# Mutating an antibody against a bacterial tetratricopeptide repeat protein

The target is a tetratricopeptide repeat protein from *Desulfocurvibacter africanus*.

Target sequence: MRKFTICMLTAALYAMSAMACAGMNSYEAAEEHRQAGRCDEAVQEYTQAMEHPGSDHELARSYYFRSLCNEELGRIRPAYADAYAALRVSCYLAATERTRRTRPLSYVIGPAYCQREGPTRLERLGAGLPEQEAMALREQAEKELPKRILDVPLPE

Starting antibody, heavy and light variable domains: VH: EVQLVQSGAEVKKPGESLNISCKASGYTFTDYNIAWVRQLPGKGLEWMGIIFIDINHPRYSPSFQGQVTISADKSISTAYLQWRSLKASDSAVYYCARLSQSEFGFELWGRGTLVTVSS VL: QSVLTQPPSVSGAPGQRVTISCAGSSSNDLGKDPVYWYQQLPGTAPKLLIYGNDKRPSGVPDRFSGSKSGTSASLAITGLQAEDEADYYCQSVDFLSGQLGVFGTGTKVTVL

The structures here are computed, not measured, and so is every verdict on binding, which rests on how a structure prediction model scored the interface. Residues are numbered sequentially along each chain.

## 1. Light K32Q

The first mutation replaced K32, in the first light-chain CDR, with glutamine. In the starting design, K32 lay against the target's R116, two positive charges side by side.

Scoring light K32Q suggested poorer binding to the target, so the starting design remained the working design. The model could not place Q32 with confidence, so its contacts can't be read. Removing a like charge might have been expected to help, and the contacts don't explain why it did not.

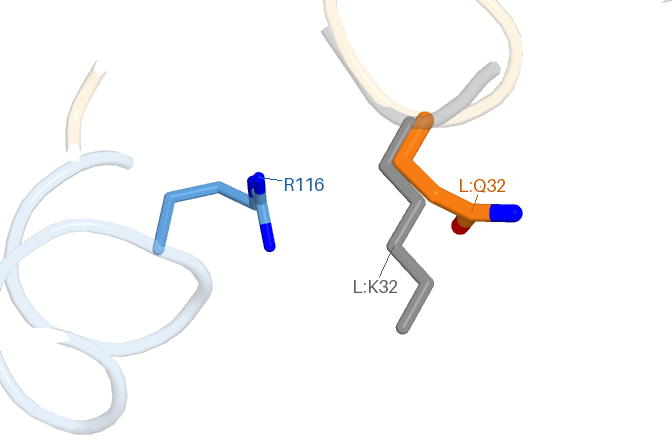
Light K32Q laid onto the earlier design's pose, with the old side chain in gray, the new one in orange and the target's R116 in blue. Each close-up shows one of several predicted models, with close polar atoms joined by dashes; only those that persist from model to model count as bonds in the text.

## 2. Light K32Y

The same position was tried with tyrosine, again starting from K32 resting on the target's R116. This mutation also removed the positive charge, but put a large aromatic ring in its place.

Once light K32Y was in the sequence, predicted affinity was lower, and the working design did not change. Y32 had no reliable placement either. Glutamine and tyrosine have little in common beyond being neutral, so the lysine's charge may matter here, though the contacts don't show how.

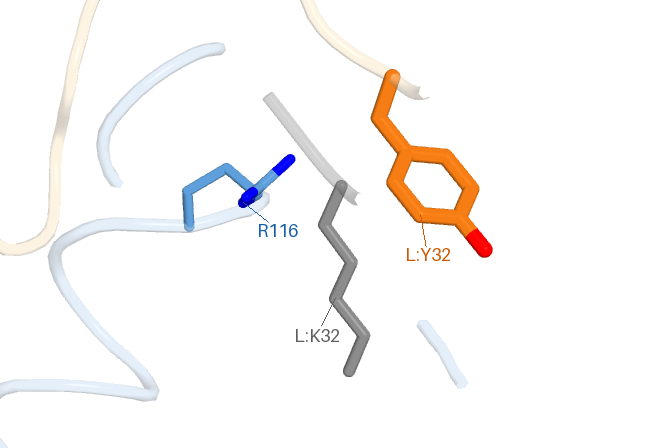
Light K32Y beside the target's R116.

## 3. Heavy G105A

G105 sits in the third heavy-chain CDR and had no steady contact with the target. Alanine adds a single methyl group.

The predicted effect of heavy G105A on binding was positive, and the mutation was carried forward. A105 made no steady contact either. Around it, heavy H57 gained a hydrogen bond to the target's R34, while heavy I55 lost its backbone hydrogen bond to that residue and heavy E103 let go of A112. That is no clear net gain in contacts, so they don't account for the result. Alanine is usually less flexible than glycine, which may have steadied the loop.

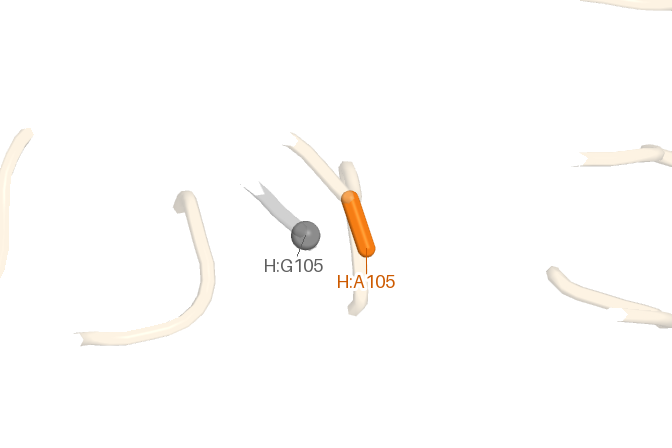
Heavy G105A, with no target residue close enough to be drawn.

## 4. Heavy S100P

S100, near the start of the same CDR, was replaced with proline. The serine had no steady contact with the target.

Scoring heavy S100P suggested better binding to the target, and P100 joined the working design. It did not touch the target itself. Elsewhere, heavy D31 gave up its salt bridge with R103 and rested on P104 instead, heavy D54 gained a hydrogen bond to S106, and the hydrogen bond of heavy H57 moved from R34 to Y64. Proline restricts the backbone, so a more settled loop is a possible reason, but the contacts alone don't prove it.

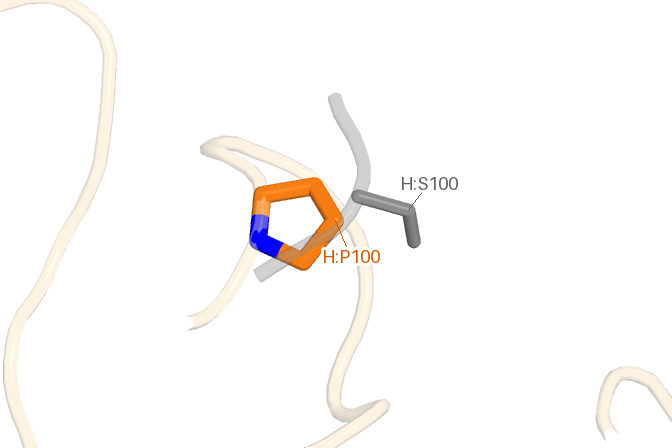
Heavy S100P, with no target residue close enough to be drawn.

## 5. Heavy N56G

N56 is in the second heavy-chain CDR, where it packed against the target's Q35 and formed a hydrogen bond with it. Glycine has no side chain beyond a hydrogen.

Once heavy N56G was in the sequence, predicted affinity was much lower, and N56 stayed. G56 kept only a marginal contact with Q35. The likely reason is the loss of the side chain that had covered that residue.

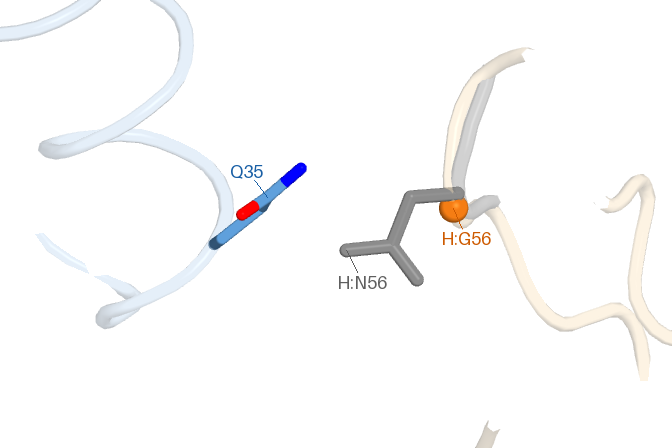
Heavy N56G beside the target's Q35.

## 6. Light F95D

F95, in the third light-chain CDR, packed against the target's R116, E117 and T120. The mutation exchanged this large aromatic residue for a small, negatively charged aspartate.

The predicted effect of light F95D on binding was strongly negative, and F95 was kept. The antibody shifted on the target, leaving D95 with only slight contact with Y107, P111 and A112. Heavy D54 lost its salt bridge with R61, while heavy R59 and K74 picked up new hydrogen bonds. Aspartate probably could not replace the broad surface of the phenylalanine.

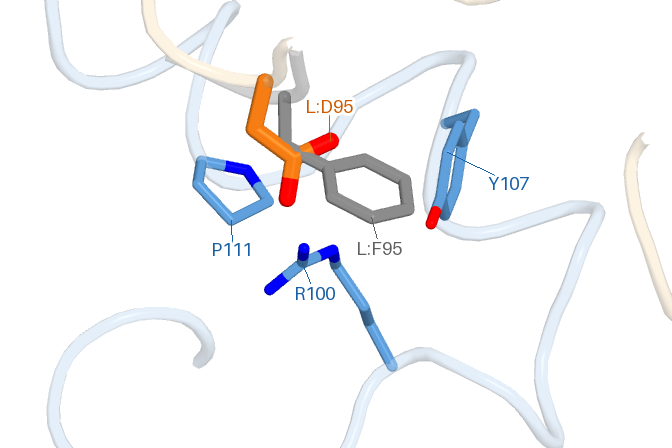
Light F95D in its new pose, with the old binder laid onto it and the target's R100, Y107 and P111 drawn.

## 7. Heavy H57L

H57, in the second heavy-chain CDR, packed on the target's Y64 and F65 and formed a hydrogen bond with Y64. Leucine is similar in bulk but purely greasy.

Scoring heavy H57L suggested much poorer binding to the target, and the working design kept its histidine. L57 could not be placed confidently. Leucine can still pack, but its side chain cannot form a hydrogen bond, which is the likeliest loss.

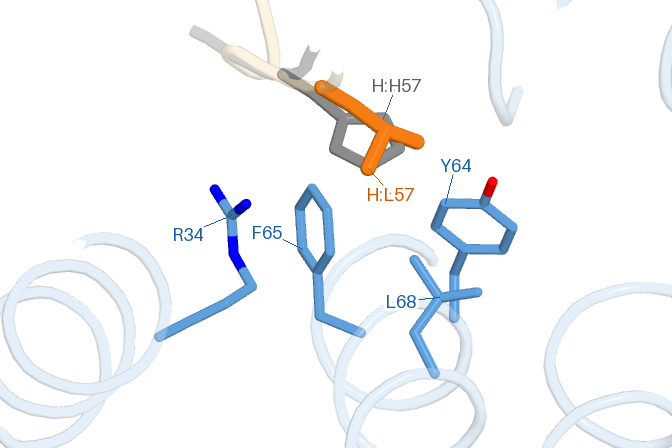
Heavy H57L among the target's R34, Y64, F65 and L68.

## 8. Heavy R59S + heavy S102K

Two mutations came together. R59, in the second heavy-chain CDR, formed a salt bridge with the target's E117 and became serine. S102, in the third, was only marginally in contact with L105, P111 and A112 and became lysine.

Once heavy R59S + S102K was in the sequence, predicted affinity was much lower, and neither mutation was kept. Neither new residue had a trustworthy position. Serine has no charge to pair with E117, a plausible cause, but this design cannot separate that loss from the effect of the added lysine.

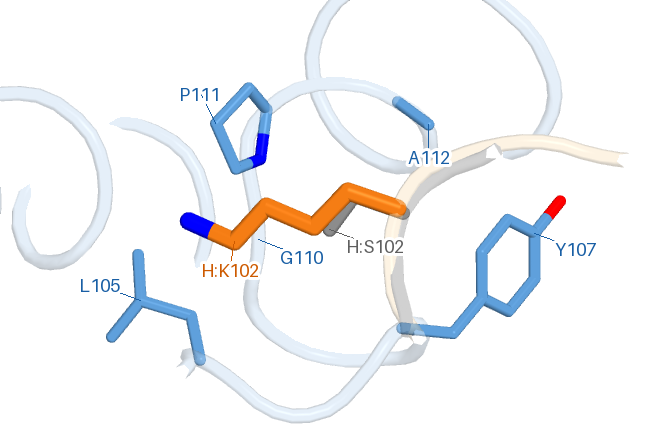
Heavy S102K laid onto the earlier design's pose, near the target's L105, Y107, G110, P111 and A112.

## 9. Heavy F52Y + heavy N56I

Both mutations fell in the second heavy-chain CDR. F52 packed on the target's Y107, and N56 packed on Q35 with a hydrogen bond to it. They became tyrosine and isoleucine.

The predicted effect of heavy F52Y + N56I on binding was positive, and both were carried forward. Y52 now packed on I109 and G110. I56 still covered Q35, and its backbone formed a hydrogen bond to R34. Heavy D54 and Q101 each lost a hydrogen bond, while heavy S102 and F104 gained packing. The fresh contacts from both residues may have outweighed those losses, but the credit can't be divided between them.

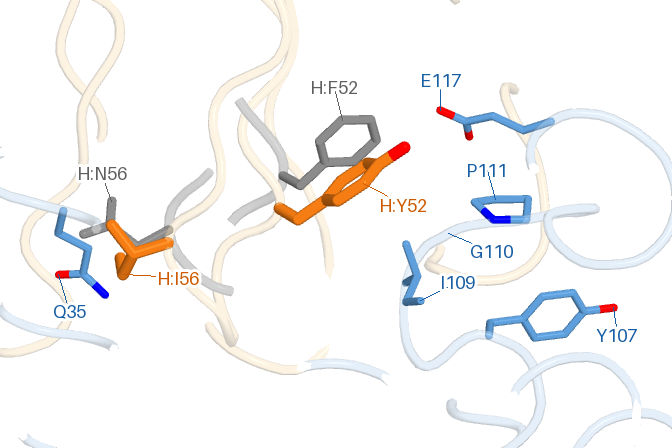
Heavy F52Y and N56I near the target's Q35, Y107, I109, G110, P111 and E117.

## 10. Light P34S

P34, in the first light-chain CDR, had no steady contact with the target. The mutation made it a serine.

Scoring light P34S suggested poorer binding to the target, so the proline stayed. S34 made no steady contact either, and the only recorded change was that heavy S102 no longer packed on Y107. Serine leaves the backbone freer than proline does, which may have loosened a loop whose neighbors do meet the target.

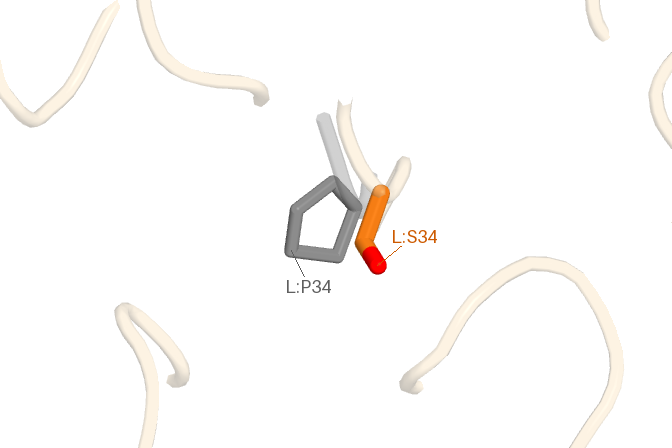
Light P34S, with no target residue close enough to be drawn.

## 11. Light D33N

D33, in the same light-chain loop, formed a salt bridge with the target's R116. Asparagine is nearly the same size but carries no charge.

Once light D33N was in the sequence, predicted affinity was much lower, and D33 was retained. N33 had only a faint contact with R116, even though the backbone of light K32 gained a hydrogen bond to that arginine. With size almost unchanged, the lost negative charge is the likely cause.

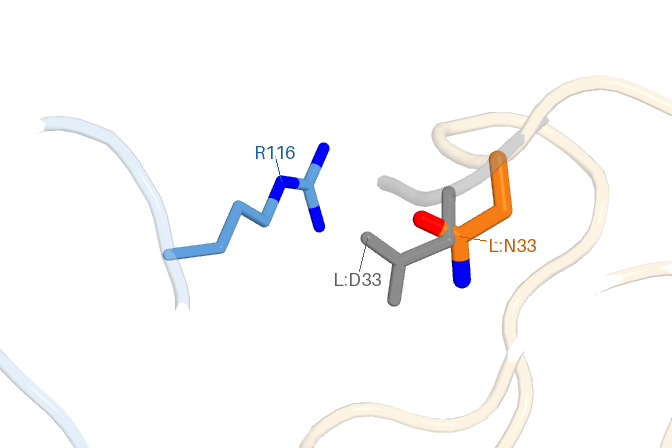
Light D33N beside the target's R116.

## 12. Heavy P58I + light L96S

This pair spanned both chains. Heavy P58, in the second CDR, had no steady contact with the target, and light L96, in the third, only grazed T120. They became isoleucine and serine.

The predicted effect of heavy P58I + light L96S on binding was positive, and both entered the working design. Yet I58 still had no steady contact, and S96 grazed T120 much as the leucine had. The contacts don't explain the gain or show which mutation mattered.

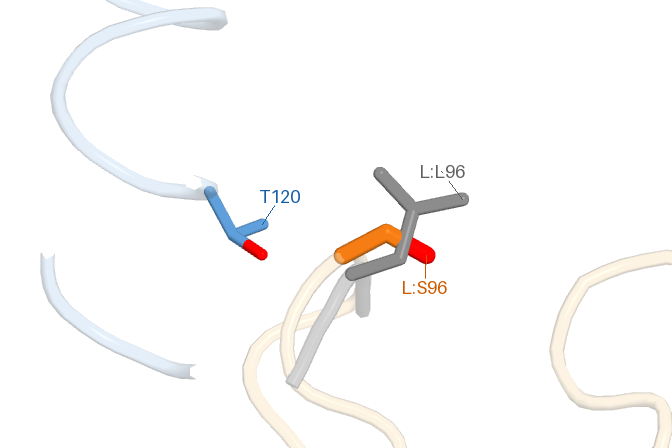
Light L96S near the target's T120.

## 13. Light D33T

D33 was tested again, still holding its salt bridge with the target's R116. Threonine is small, polar and uncharged.

Scoring light D33T suggested much poorer binding to the target, and the aspartate stayed. T33 had little contact with R116, and light K32 no longer packed there. As with asparagine, the missing negative charge is the probable reason.

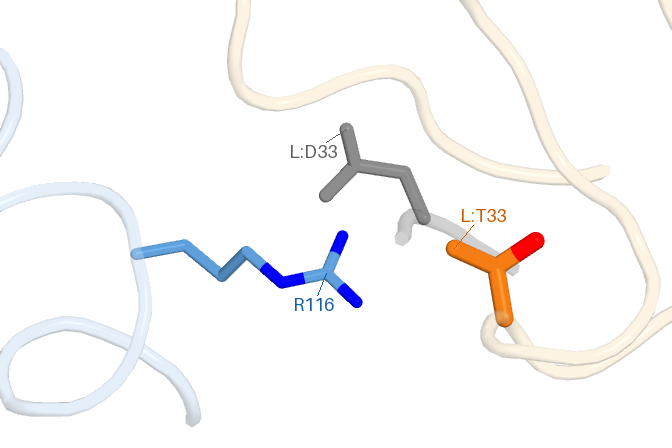
Light D33T beside the target's R116.

## 14. Heavy R59Y

Here R59 was changed alone, from its salt bridge with the target's E117 to tyrosine, which is large and aromatic but neutral.

Once heavy R59Y was in the sequence, predicted affinity was much lower, and R59 was kept. Y59 had no dependable placement. Tyrosine brings plenty of surface, so the loss of positive charge opposite E117 is the likelier problem.

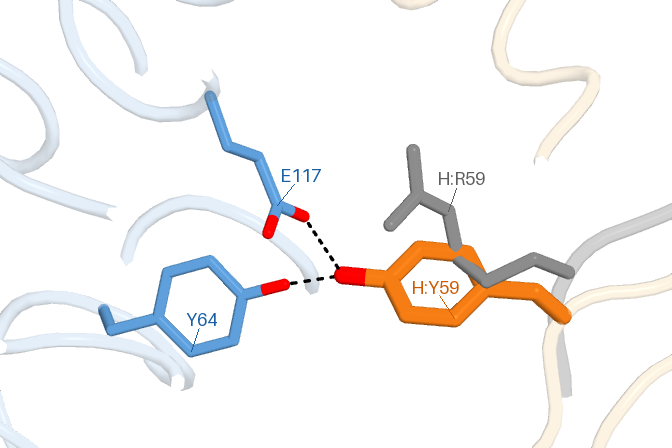
Heavy R59Y near the target's Y64 and E117.

## 15. Heavy S102V + light K32Q

The last pair joined heavy S102, which lightly met the target's S106 and P111, with light K32, still packed on R116. They became valine and glutamine.

The predicted effect of heavy S102V + light K32Q on binding was strongly negative, and neither was adopted. V102 had no steady contact, and heavy Y52 lost its packing on G110. Q32 packed on R116 and formed a hydrogen bond to it, so visible contact there was not enough to rescue the design. The two effects can't be separated.

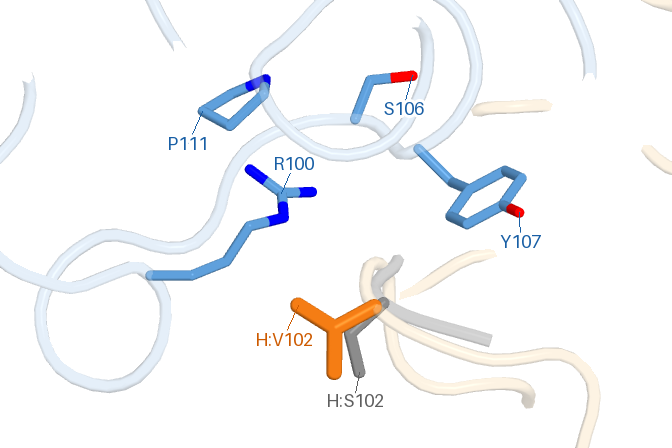
Heavy S102V near the target's R100, S106, Y107 and P111.

## The final design

The best design overall was the one reached with heavy P58I + light L96S. It also carried heavy F52Y, N56I, S100P and G105A, and its binding was predicted to be far better than the starting antibody's.

Final antibody, heavy and light variable domains: VH: EVQLVQSGAEVKKPGESLNISCKASGYTFTDYNIAWVRQLPGKGLEWMGIIYIDIIHIRYSPSFQGQVTISADKSISTAYLQWRSLKASDSAVYYCARLPQSEFAFELWGRGTLVTVSS VL: QSVLTQPPSVSGAPGQRVTISCAGSSSNDLGKDPVYWYQQLPGTAPKLLIYGNDKRPSGVPDRFSGSKSGTSASLAITGLQAEDEADYYCQSVDFSSGQLGVFGTGTKVTVL

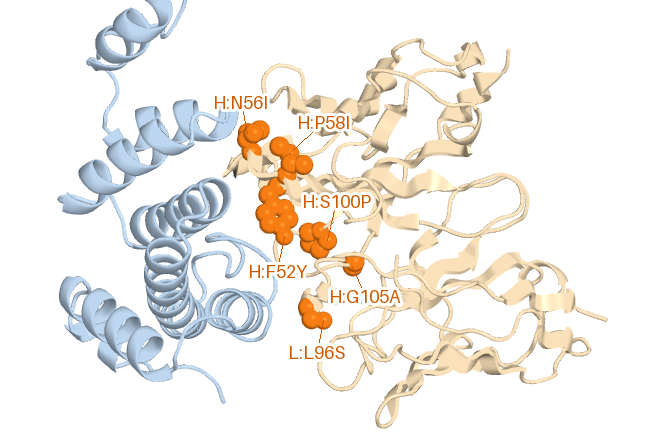
The whole final complex, with the target in pale blue, the binder in pale orange and the changed side chains as orange spheres.

## What this target wants from a binder

The predictions favor opposite charges at two points. The target's E117 calls for a positive residue, supplied by heavy R59, and its R116 calls for a negative one, supplied by light D33. Neutral replacements were predicted to be much worse at both, although one of those at R59 came with a second mutation.

Between these charges, the predictions favor side chains with surface. Light F95 covers R116, E117 and T120 with an aromatic ring, and aspartate was a poor substitute. Heavy position 56 needs a side chain over Q35: glycine fared badly, while isoleucine did well alongside F52Y. Heavy H57 appears to need both packing and a hydrogen bond at Y64, which leucine could not provide.

Light K32 is best left alone. Despite its like charge beside R116, neither neutral replacement helped, and the reason remains open.

Finally, residues off the interface deserve attention. Heavy G105A and S100P were each predicted to help without touching the target, while light P34S was predicted to hurt. Loop shape may be the link, but that is only an inference.